Student: The target is a bacterial type I restriction enzyme R protein N-terminal domain-containing protein: MRATIFDPVRRKRVALTPEEDVRQQLIKMLSQERGYPLALMTCEFSIILNGRSFRGDLVIHSREGMPVMIAECKAPYIKLTRETFDQILTYNASLGVKHILLTNGRDTYFASLNVESGKFEYKSEIPDYNELSQK

The starting antibody Fv, numbered sequentially along each chain, is: VH: QVQLVQSGAEVKKPGASVKVSCKAFGYTFTDHSMHWVRQAPGQGLEWVGWIDPEEGETNYAQKFQGRVTMTRDTSISTAYMELSRLRSDDTAVYYCARDNVNVNSLDIWGQGTMVTVSS VL: DIQMTQSPSSVSASVGDRVTIACRASESTFVDLNWYQQRPGKAPQLLIYAADILHSGVPSRFSGSGSGTDFTLTINSLQPEDFATYYCQQYYIETGTFGGGTKLEIK

Modelled complex:
């Protein structure tokens, strides 16, 4: 019998892997501490650009329904580096999503697109949802 | 157009079982959990449980544990709720409702199935 | 389980009035609280999800607010079709729990 966890975003029980545990802790923090509505989160969301499919691990939407943050979750034993995060920023740069997050549950990287410079800026804190959706 | 169409009204005696069906139209049946909610005459809404139609996993309210069985047939996009050992206080309208993962809410409801349990 | 308490249990109001309905959870539901409208003899319909987001097709006279344990539904400029019973529901935990309902009647 594999262990399972209730996923309030997918509204069903899912297999509890180390990566899934990280994702569930992130969901809990965003919803409980930063005011992110669960109804505006989607797991494994596909973004289509120029006929190619890009799949976001956890995607946060604005109240208007547009993707505004992509979060990538890794198992805790996966080492995260700034170099890895910069590659993720580059990979996602053309998707039109303003906020990018990477976490393994121990280390978290977060960056927001500066609309004036057109470049991602590292941030020390994840903003509350209302600050996120005001842009 | 998304809709849920339920089976017709049922009249049962105490001790019998009833099985209500709920056929889904206009969306991918396996993408969203299906909830069952009942309403006794003149009363509020009471959650019965849900089924994950992709995997068949279920979760029932404690009150119904051991008497309710939720199933589905993905080939015809239909969910079922069976309630056994019926008693008069099971008389209610039984609704199916889609738990839309994109809005995290019961966004589409069936028309309801009246189940009357009379001695 | 989380208990959902609605108040008032009923309210009488006139067309054009502003009506506010309250819902309190025994434990925090954060912002994930839904409102449903049930007209007499009909199935419930989703009005508001995530505390304050109007479902598609819901008139702008409806609004929701709140977070944590205290939530409100407000109807501005009440219309004849708004006479119904309103239910809140929490959806944070695995089980869905409804409030007892608030019946809105014409005065």
């Amino acid at each position: 019998m594999r262990a399972t966890i209730f996923d309030p975003v997918r509204r069903k029980r899912v297999a509890l892997t180390p990566e899934e545990d990280v994702r569930q802790q992130l969901i809990k923090m965003l919803s409980q501490e930063r005011g992110y509505p669960l109804a505006l989160m989607t797991c494994e969301f596909s973004i289509i650009l120029n006929g190619r499919s890009f799949r976001g691990d956890l995607v946060i939407h604005s109240r208007e329904g547009m993707p505004v943050m992509i979060a990538e979750c890794k198992a805790p034993y996966i080492k995260l580096t700034r170099e890895t995060f910069d590659q993720i920023l580059t990979y996602n740069a053309s998707l039109g999503v303003k906020h990018i997050l990477l976490t393994n549950g121990r280390d978290t990287y977060f960056a927001s697109l500066n609309v004036e410079s057109g470049k991602f800026e590292y941030k020390s804190e994840i903003p509350d949802y209302n600050e996120l959706s005001q842009k | 157009q998304v809709q849920l169409v339920q089976s017709g009204a049922e009249v049962k005696k105490p001790g019998a079982s009833v099985k209500v069906s709920c056929k889904a139209f206009g969306y991918t049946f396996t993408d969203h959990s299906m909830h069952w909610v009942r309403q006794a005459p003149g009363q509020g809404l009471e959650w019965v449980g849900w089924i994950d139609p992709e995997e068949g996993e279920t979760n029932y309210a404690q009150k119904f544990q051991g008497r309710v069985t939720m199933t589905r047939d993905t080939s015809i996009s239909t969910a079922y709720m069976e309630l056994s050992r019926l008693r008069s206080d099971d008389t209610a309208v039984y609704y199916c409702a889609r738990d839309n993962v994109n809005v995290n809410s019961l966004d589409i409801w069936g028309q309801g199935t009246m189940v009357t349990v009379s001695s | 389980d989380i208990q959902m308490t609605q108040s008032p249990s009923s309210v009488s109001a006139s067309v054009g009035d502003r009506v506010t309905i309250a819902c309190r959870a025994s434990e925090s539901t954060f912002v994930d609280l839904n409102w449903y409208q049930q007209r007499p003899g009909k199935a419930p319909q989703l009005l508001i999800y995530a505390a304050d987001i109007l479902h598609s097709g819901v008139p702008s006279r409806f609004s929701g607010s709140g977070s944590g344990t205290d939530f409100t539904l407000t109807i501005n400029s009440l219309q004849p079709e708004d006479f119904a019973t309103y239910y809140c529901q929490q959806y944070y935990i695995e089980t869905g729990t409804f409030g007892g309902g608030t019946k809105l009647e014409i005065k």

All structures and outcomes here are computed predictions, untested by experiment.

In which direction does heavy-chain W50E push binding?

Tutor: Downward, by prediction, so the starting design remains our reference. Trp50 in CDR-H2 rests against target Phe6 and Arg13, whereas the glutamate variant has no reliable pose. An acid could pair with arginine, but that probably cannot replace the broad ring.

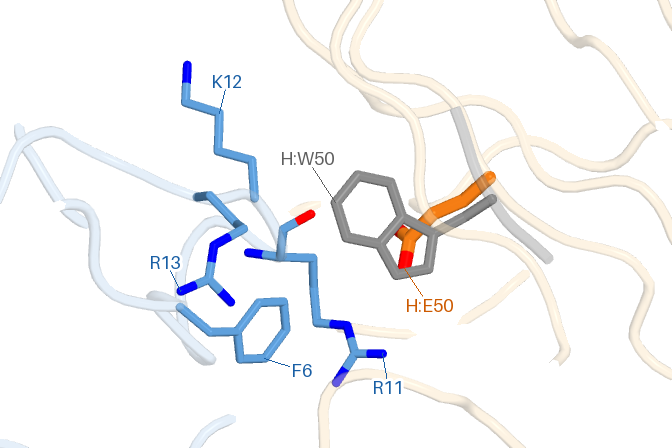
Heavy-chain W50E near target Phe6 and Arg13, with the old side chain gray, the new one orange and target residues blue. Each close-up shows one of several predicted models, with close polar atoms joined by dashes; some don't hold up in repeat predictions, and the text doesn't count them.

Student: Is heavy-chain N104L with light-chain F30Y+D32S likely to gain or lose affinity?

Tutor: Likely to lose a great deal. Heavy-chain Asn104 hydrogen-bonds to target Arg11, light-chain Phe30 contacts target Gln32, and light-chain Asp32 bonds to the backbone of target Leu38 and Ala39. The variant cannot be placed confidently, and no single change can be blamed.

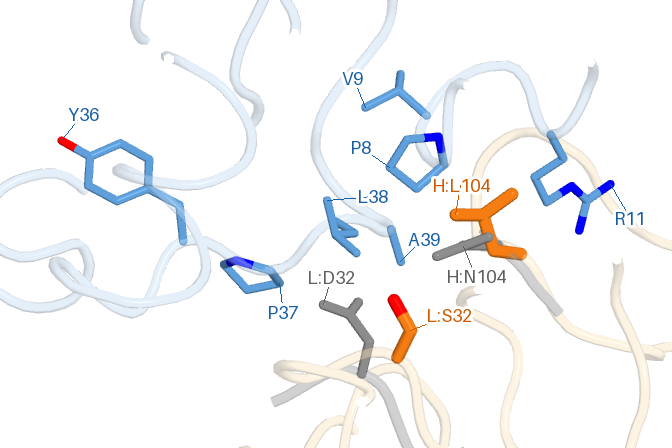
Heavy-chain N104L and light-chain D32S near target Arg11, Leu38 and Ala39.

Student: Would light-chain F30G make a stronger or weaker candidate?

Tutor: Much stronger, the predictions say, and it becomes the reference. Without the ring against target Gln32, this CDR-L1 position only grazes the surface, but its neighbours engage. Light-chain Ser28 and Asp32 gain hydrogen bonds to target Gln32 and Ser31 respectively, and light-chain Val31 meets target Gly35. Small, flexible glycine may let the loop settle, outweighing losses that include heavy-chain contacts with target Lys12.

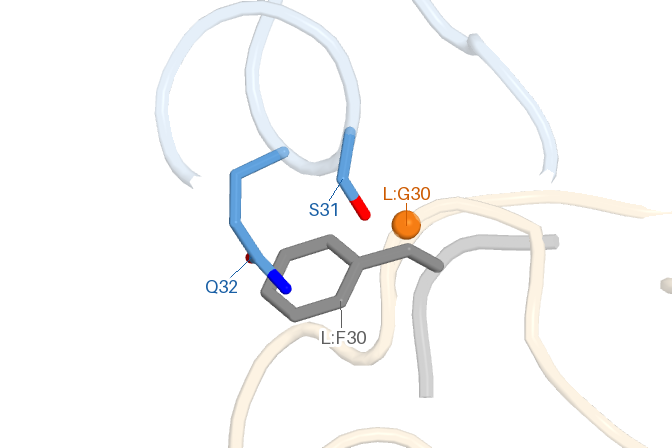
Light-chain F30G beside target Ser31 and Gln32.

Student: I'm worried heavy-chain N102V might wreck binding. Should I be?

Tutor: Yes, binding is predicted to worsen sharply, with no dependable pose. Asn102 in CDR-H3 only brushes target Ala39, so its contacts don't explain the loss.

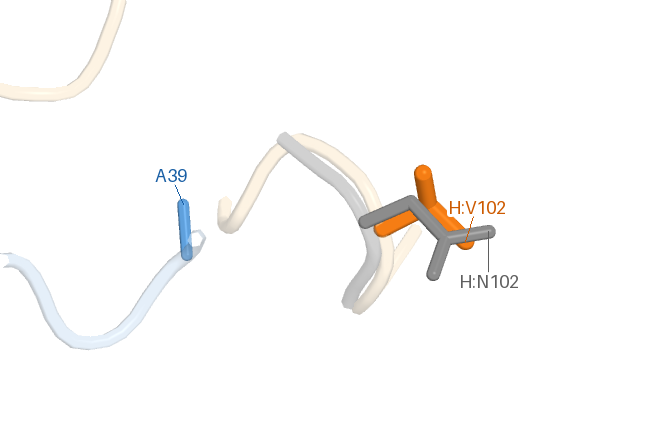
Heavy-chain N102V beside target Ala39.

Student: Which way does light-chain D32G+Y92L+E94S move binding?

Tutor: Far downward in the predictions, leaving the pose uncertain. In the reference, Asp32 hydrogen-bonds to target Ser31 and Leu38, Tyr92 lies against target Gln32 and Leu38, and Glu94 forms a salt bridge with target Arg13. Removing two carboxylates and a ring together probably strips away too much.

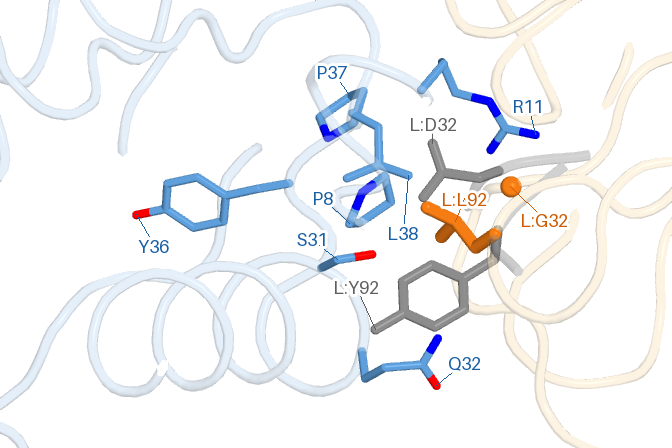
Light-chain Y92L and D32G, laid onto the reference pose, near target Ser31, Gln32 and Leu38.

Student: Should heavy-chain N102R gain or lose affinity?

Tutor: It is expected to gain, and it joins F30G in the reference. The arginine only skims target Ala39 and Thr42. Elsewhere, light-chain Glu94 gains a backbone hydrogen bond to target Arg11, while heavy-chain Trp50 leaves target Phe6. The benefit may be indirect.

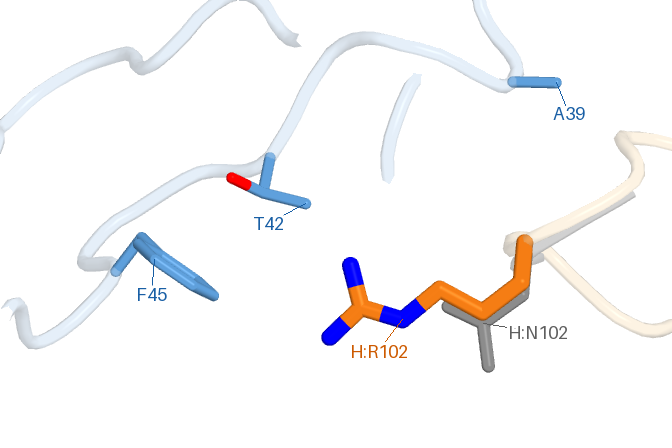
Heavy-chain N102R near target Ala39, Thr42 and Phe45.

Student: Is light-chain Y91D a stronger or weaker candidate?

Tutor: Weaker, as modelled. This CDR-L3 position keeps its backbone hydrogen bond to target Arg11 but no longer packs against it. The arginine apparently benefits more from a ring alongside it than from another nearby acid.

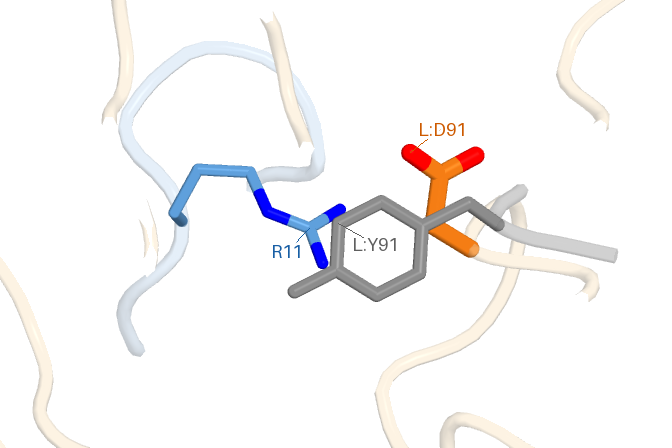
Light-chain Y91D beside target Arg11.

Student: Should I worry about heavy-chain N104E?

Tutor: Yes, predicted binding falls steeply. Asn104 in CDR-H3 now sits against target Leu38 and Ala39, and glutamate yields no trustworthy pose. A longer, charged side chain may fit poorly against those nonpolar residues.

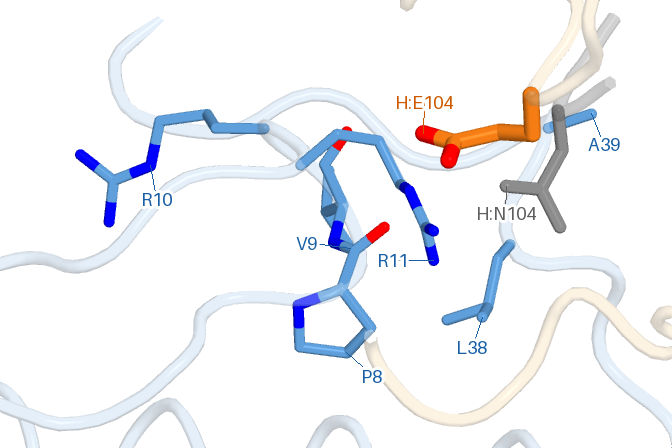
Heavy-chain N104E near target Arg11, Leu38 and Ala39.

Student: Where does light-chain D32S alone push binding?

Tutor: Far downward, by prediction. Asp32 hydrogen-bonds to target Ser31 and the backbone of target Leu38, while serine makes only faint contact with that leucine. It is probably too short to make those bonds, and it lacks the charge that suits a backbone NH.

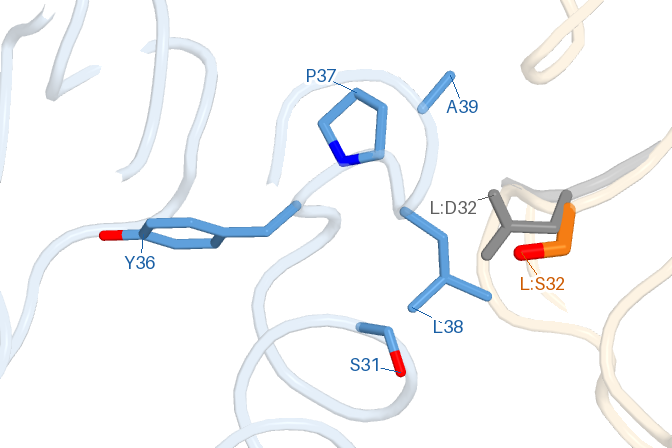
Light-chain D32S near target Ser31 and Leu38.

Student: Is heavy-chain E57G+R102Y with light-chain Y92F likely to gain or lose affinity?

Tutor: Likely to lose it. Heavy-chain Gly57 gives up the salt bridge to target Arg13, and heavy-chain Tyr102 merely grazes target Ala39. Light-chain Phe92 keeps the packing on target Gln32 and Leu38 and adds Lys28. That makes the heavy-chain changes more plausible causes, though neither is isolated.

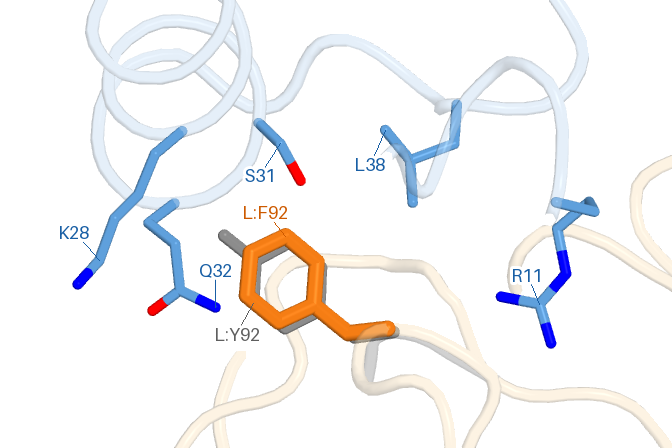
Light-chain Y92F near target Lys28, Gln32 and Leu38.

Student: Would heavy-chain D52E+E54Q with light-chain E94M be stronger or weaker?

Tutor: Much weaker, the predictions suggest. Heavy-chain Glu52 reaches target Lys12, and position 54 has no steady contact either way. Light-chain Met94 still touches target Phe6 but loses the salt bridge to target Arg13 and the backbone bond to target Arg11. The missing charge may matter, although three changes come together.

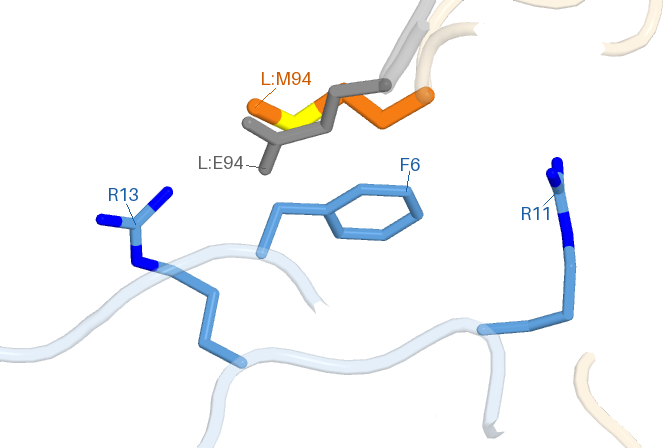
Light-chain E94M near target Phe6, Arg11 and Arg13.

Student: Might light-chain I53L wreck binding?

Tutor: No, predicted binding stays about the same, and the reference keeps Ile53. That CDR-L2 residue lightly touches target Leu40 and Arg63. Leucine packs more fully against the arginine, while heavy-chain Asp99 loses its salt bridge to target Arg11. Either hydrophobic shape seems acceptable.

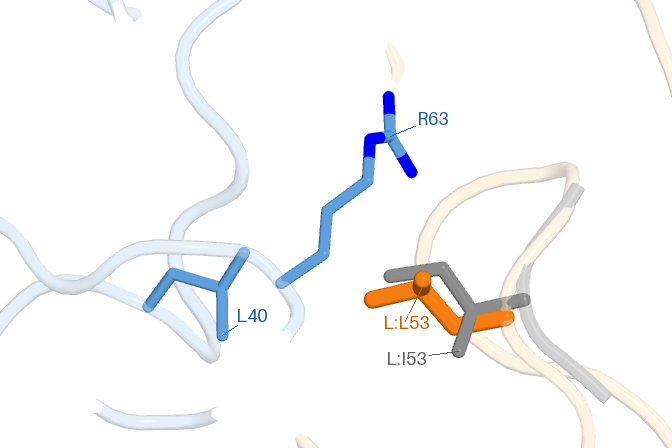
Light-chain I53L near target Leu40 and Arg63.

Student: In which direction does light-chain A50K push binding?

Tutor: Steeply downward, as computed. Ala50 in CDR-L2 fits against target Pro37, and the lysine variant finds no convincing pose. There is probably too little room for a long, charged side chain.

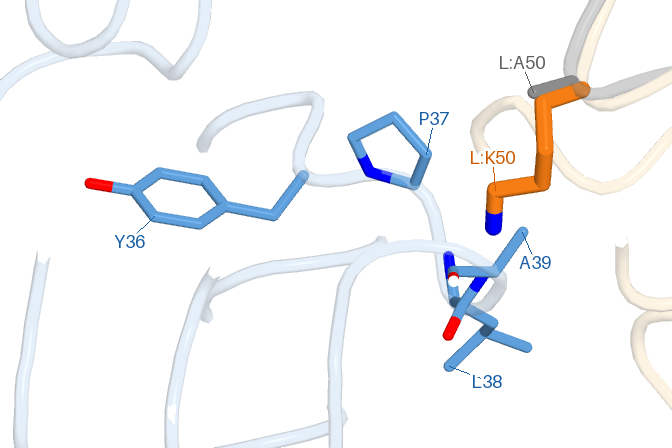
Light-chain A50K, laid onto the reference pose, near target Pro37.

Student: Does heavy-chain E57D+V103P with light-chain T29I gain or lose affinity?

Tutor: It is expected to lose heavily. Heavy-chain Glu57 pairs with target Arg13, heavy-chain Val103 brushes target Ala39, and light-chain Thr29 brushes target Gln32. None of the replacements holds a steady contact. Aspartate may fall short and proline may reshape CDR-H3, but the effects cannot be separated.

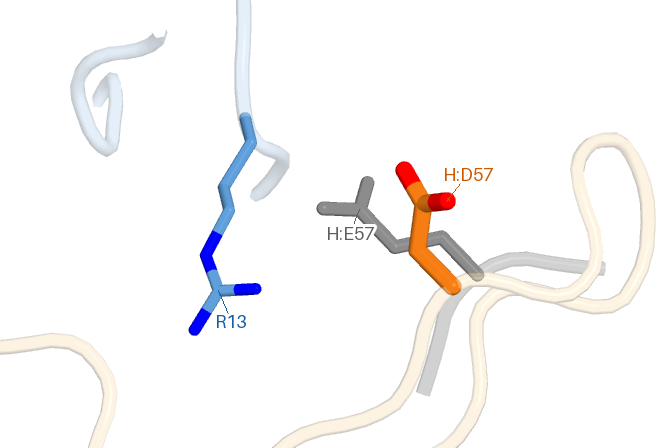
Heavy-chain E57D beside target Arg13.

Student: Would light-chain D32V be a stronger or weaker candidate?

Tutor: Far weaker by prediction, with no reliable placement. Valine's side chain cannot make Asp32's hydrogen bonds to target Ser31 and Leu38, so hydrophobic contact alone seems insufficient here.

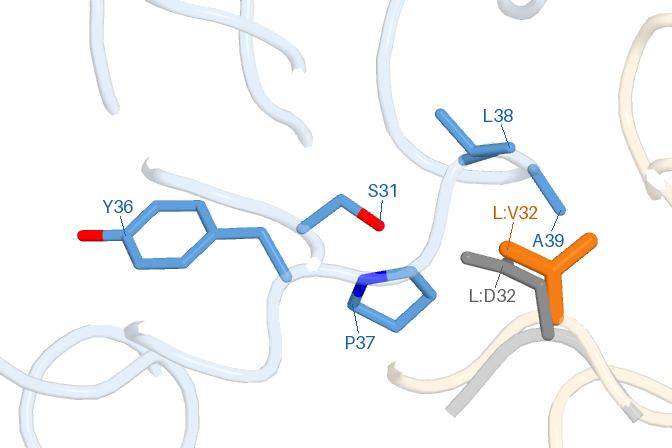
Light-chain D32V, laid onto the reference pose, near target Ser31 and Leu38.

Student: Should I worry about heavy-chain D99S with light-chain D32E+Y92F?

Tutor: No, binding is predicted to improve, and all three enter the reference. Light-chain Glu32 loses the bond to target Ser31 but keeps the one to the Leu38 backbone, suggesting that this is the carboxylate's main job. Light-chain Phe92 retains the packing on target Gln32 and Leu38. Heavy-chain Ser99 gives up a salt bridge and hardly touches target Arg11, and heavy-chain Glu57 loses its bridge to target Arg13. These contacts don't explain the gain, and no one change earns the credit.

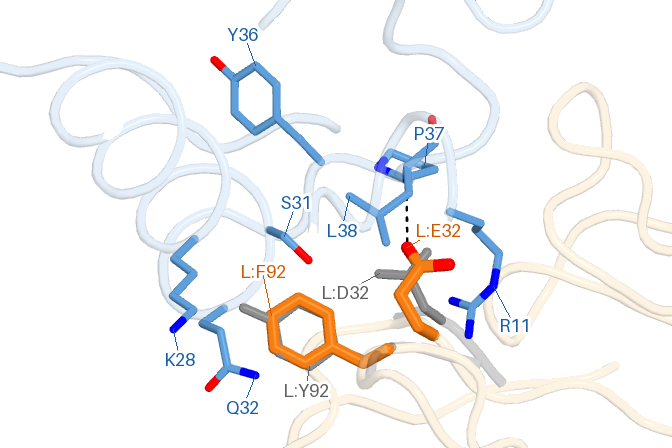
Light-chain Y92F and D32E near target Ser31, Gln32 and Leu38.

Student: Which way does heavy-chain N104L alone push binding?

Tutor: Far downward, the predictions say. Asn104 nestles against target Leu38 and Ala39, yet nonpolar leucine leaves the pose unresolved. Since glutamate also fares badly, the site may need asparagine's compact, neutral amide.

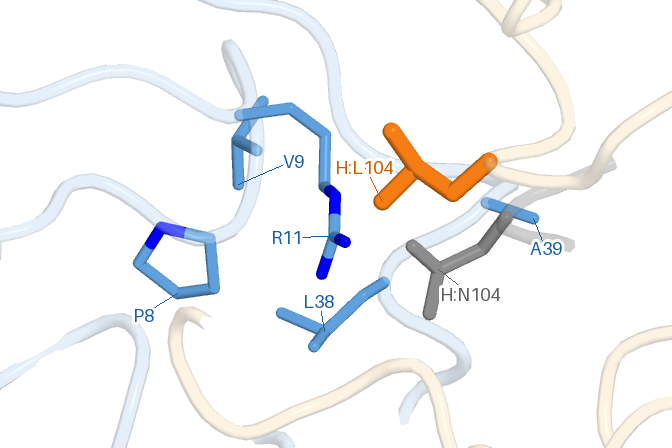
Heavy-chain N104L near target Arg11, Leu38 and Ala39.

Student: Which design comes out best overall?

Tutor: The one with heavy-chain D99S+N102R and light-chain F30G+D32E+Y92F. It has a confidently modelled interface and is predicted to bind far better than the start: VH: QVQLVQSGAEVKKPGASVKVSCKAFGYTFTDHSMHWVRQAPGQGLEWVGWIDPEEGETNYAQKFQGRVTMTRDTSISTAYMELSRLRSDDTAVYYCARSNVRVNSLDIWGQGTMVTVSS VL: DIQMTQSPSSVSASVGDRVTIACRASESTGVELNWYQQRPGKAPQLLIYAADILHSGVPSRFSGSGSGTDFTLTINSLQPEDFATYYCQQYFIETGTFGGGTKLEIK

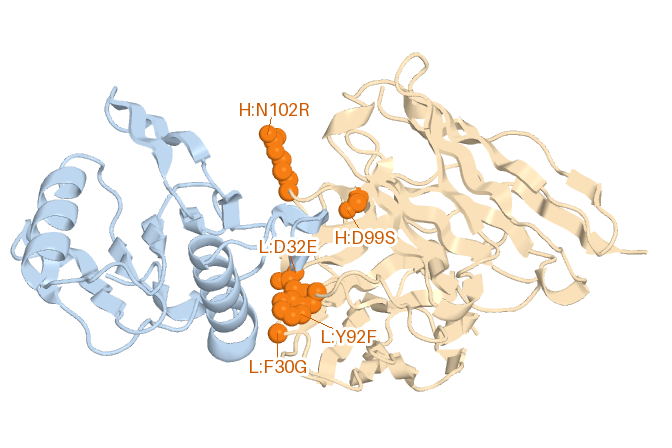
The final complex, with the target pale blue, the binder pale orange and side chains that differ from the start as orange spheres.

Student: What does this target want from a binder?

Tutor: Along target Gln32 to Ala39, the predictions favor a light chain with an acid at 32 to bond to the backbone, glycine at 30, a small residue at 50 and an aromatic ring at 92. On the heavy chain they favor asparagine at 104 and, for less clear reasons, arginine at 102.

Around target Phe6, Arg11 and Arg13, they favor rings at heavy-chain 50 and light-chain 91. Glutamates at heavy-chain 57 and light-chain 94 also look worth keeping, though that rests on combined changes.

They argue against removing the acid at light-chain 32, putting lysine at light-chain 50 or valine at heavy-chain 102, replacing heavy-chain Asn104, and trading rings for acids just because a target arginine is nearby.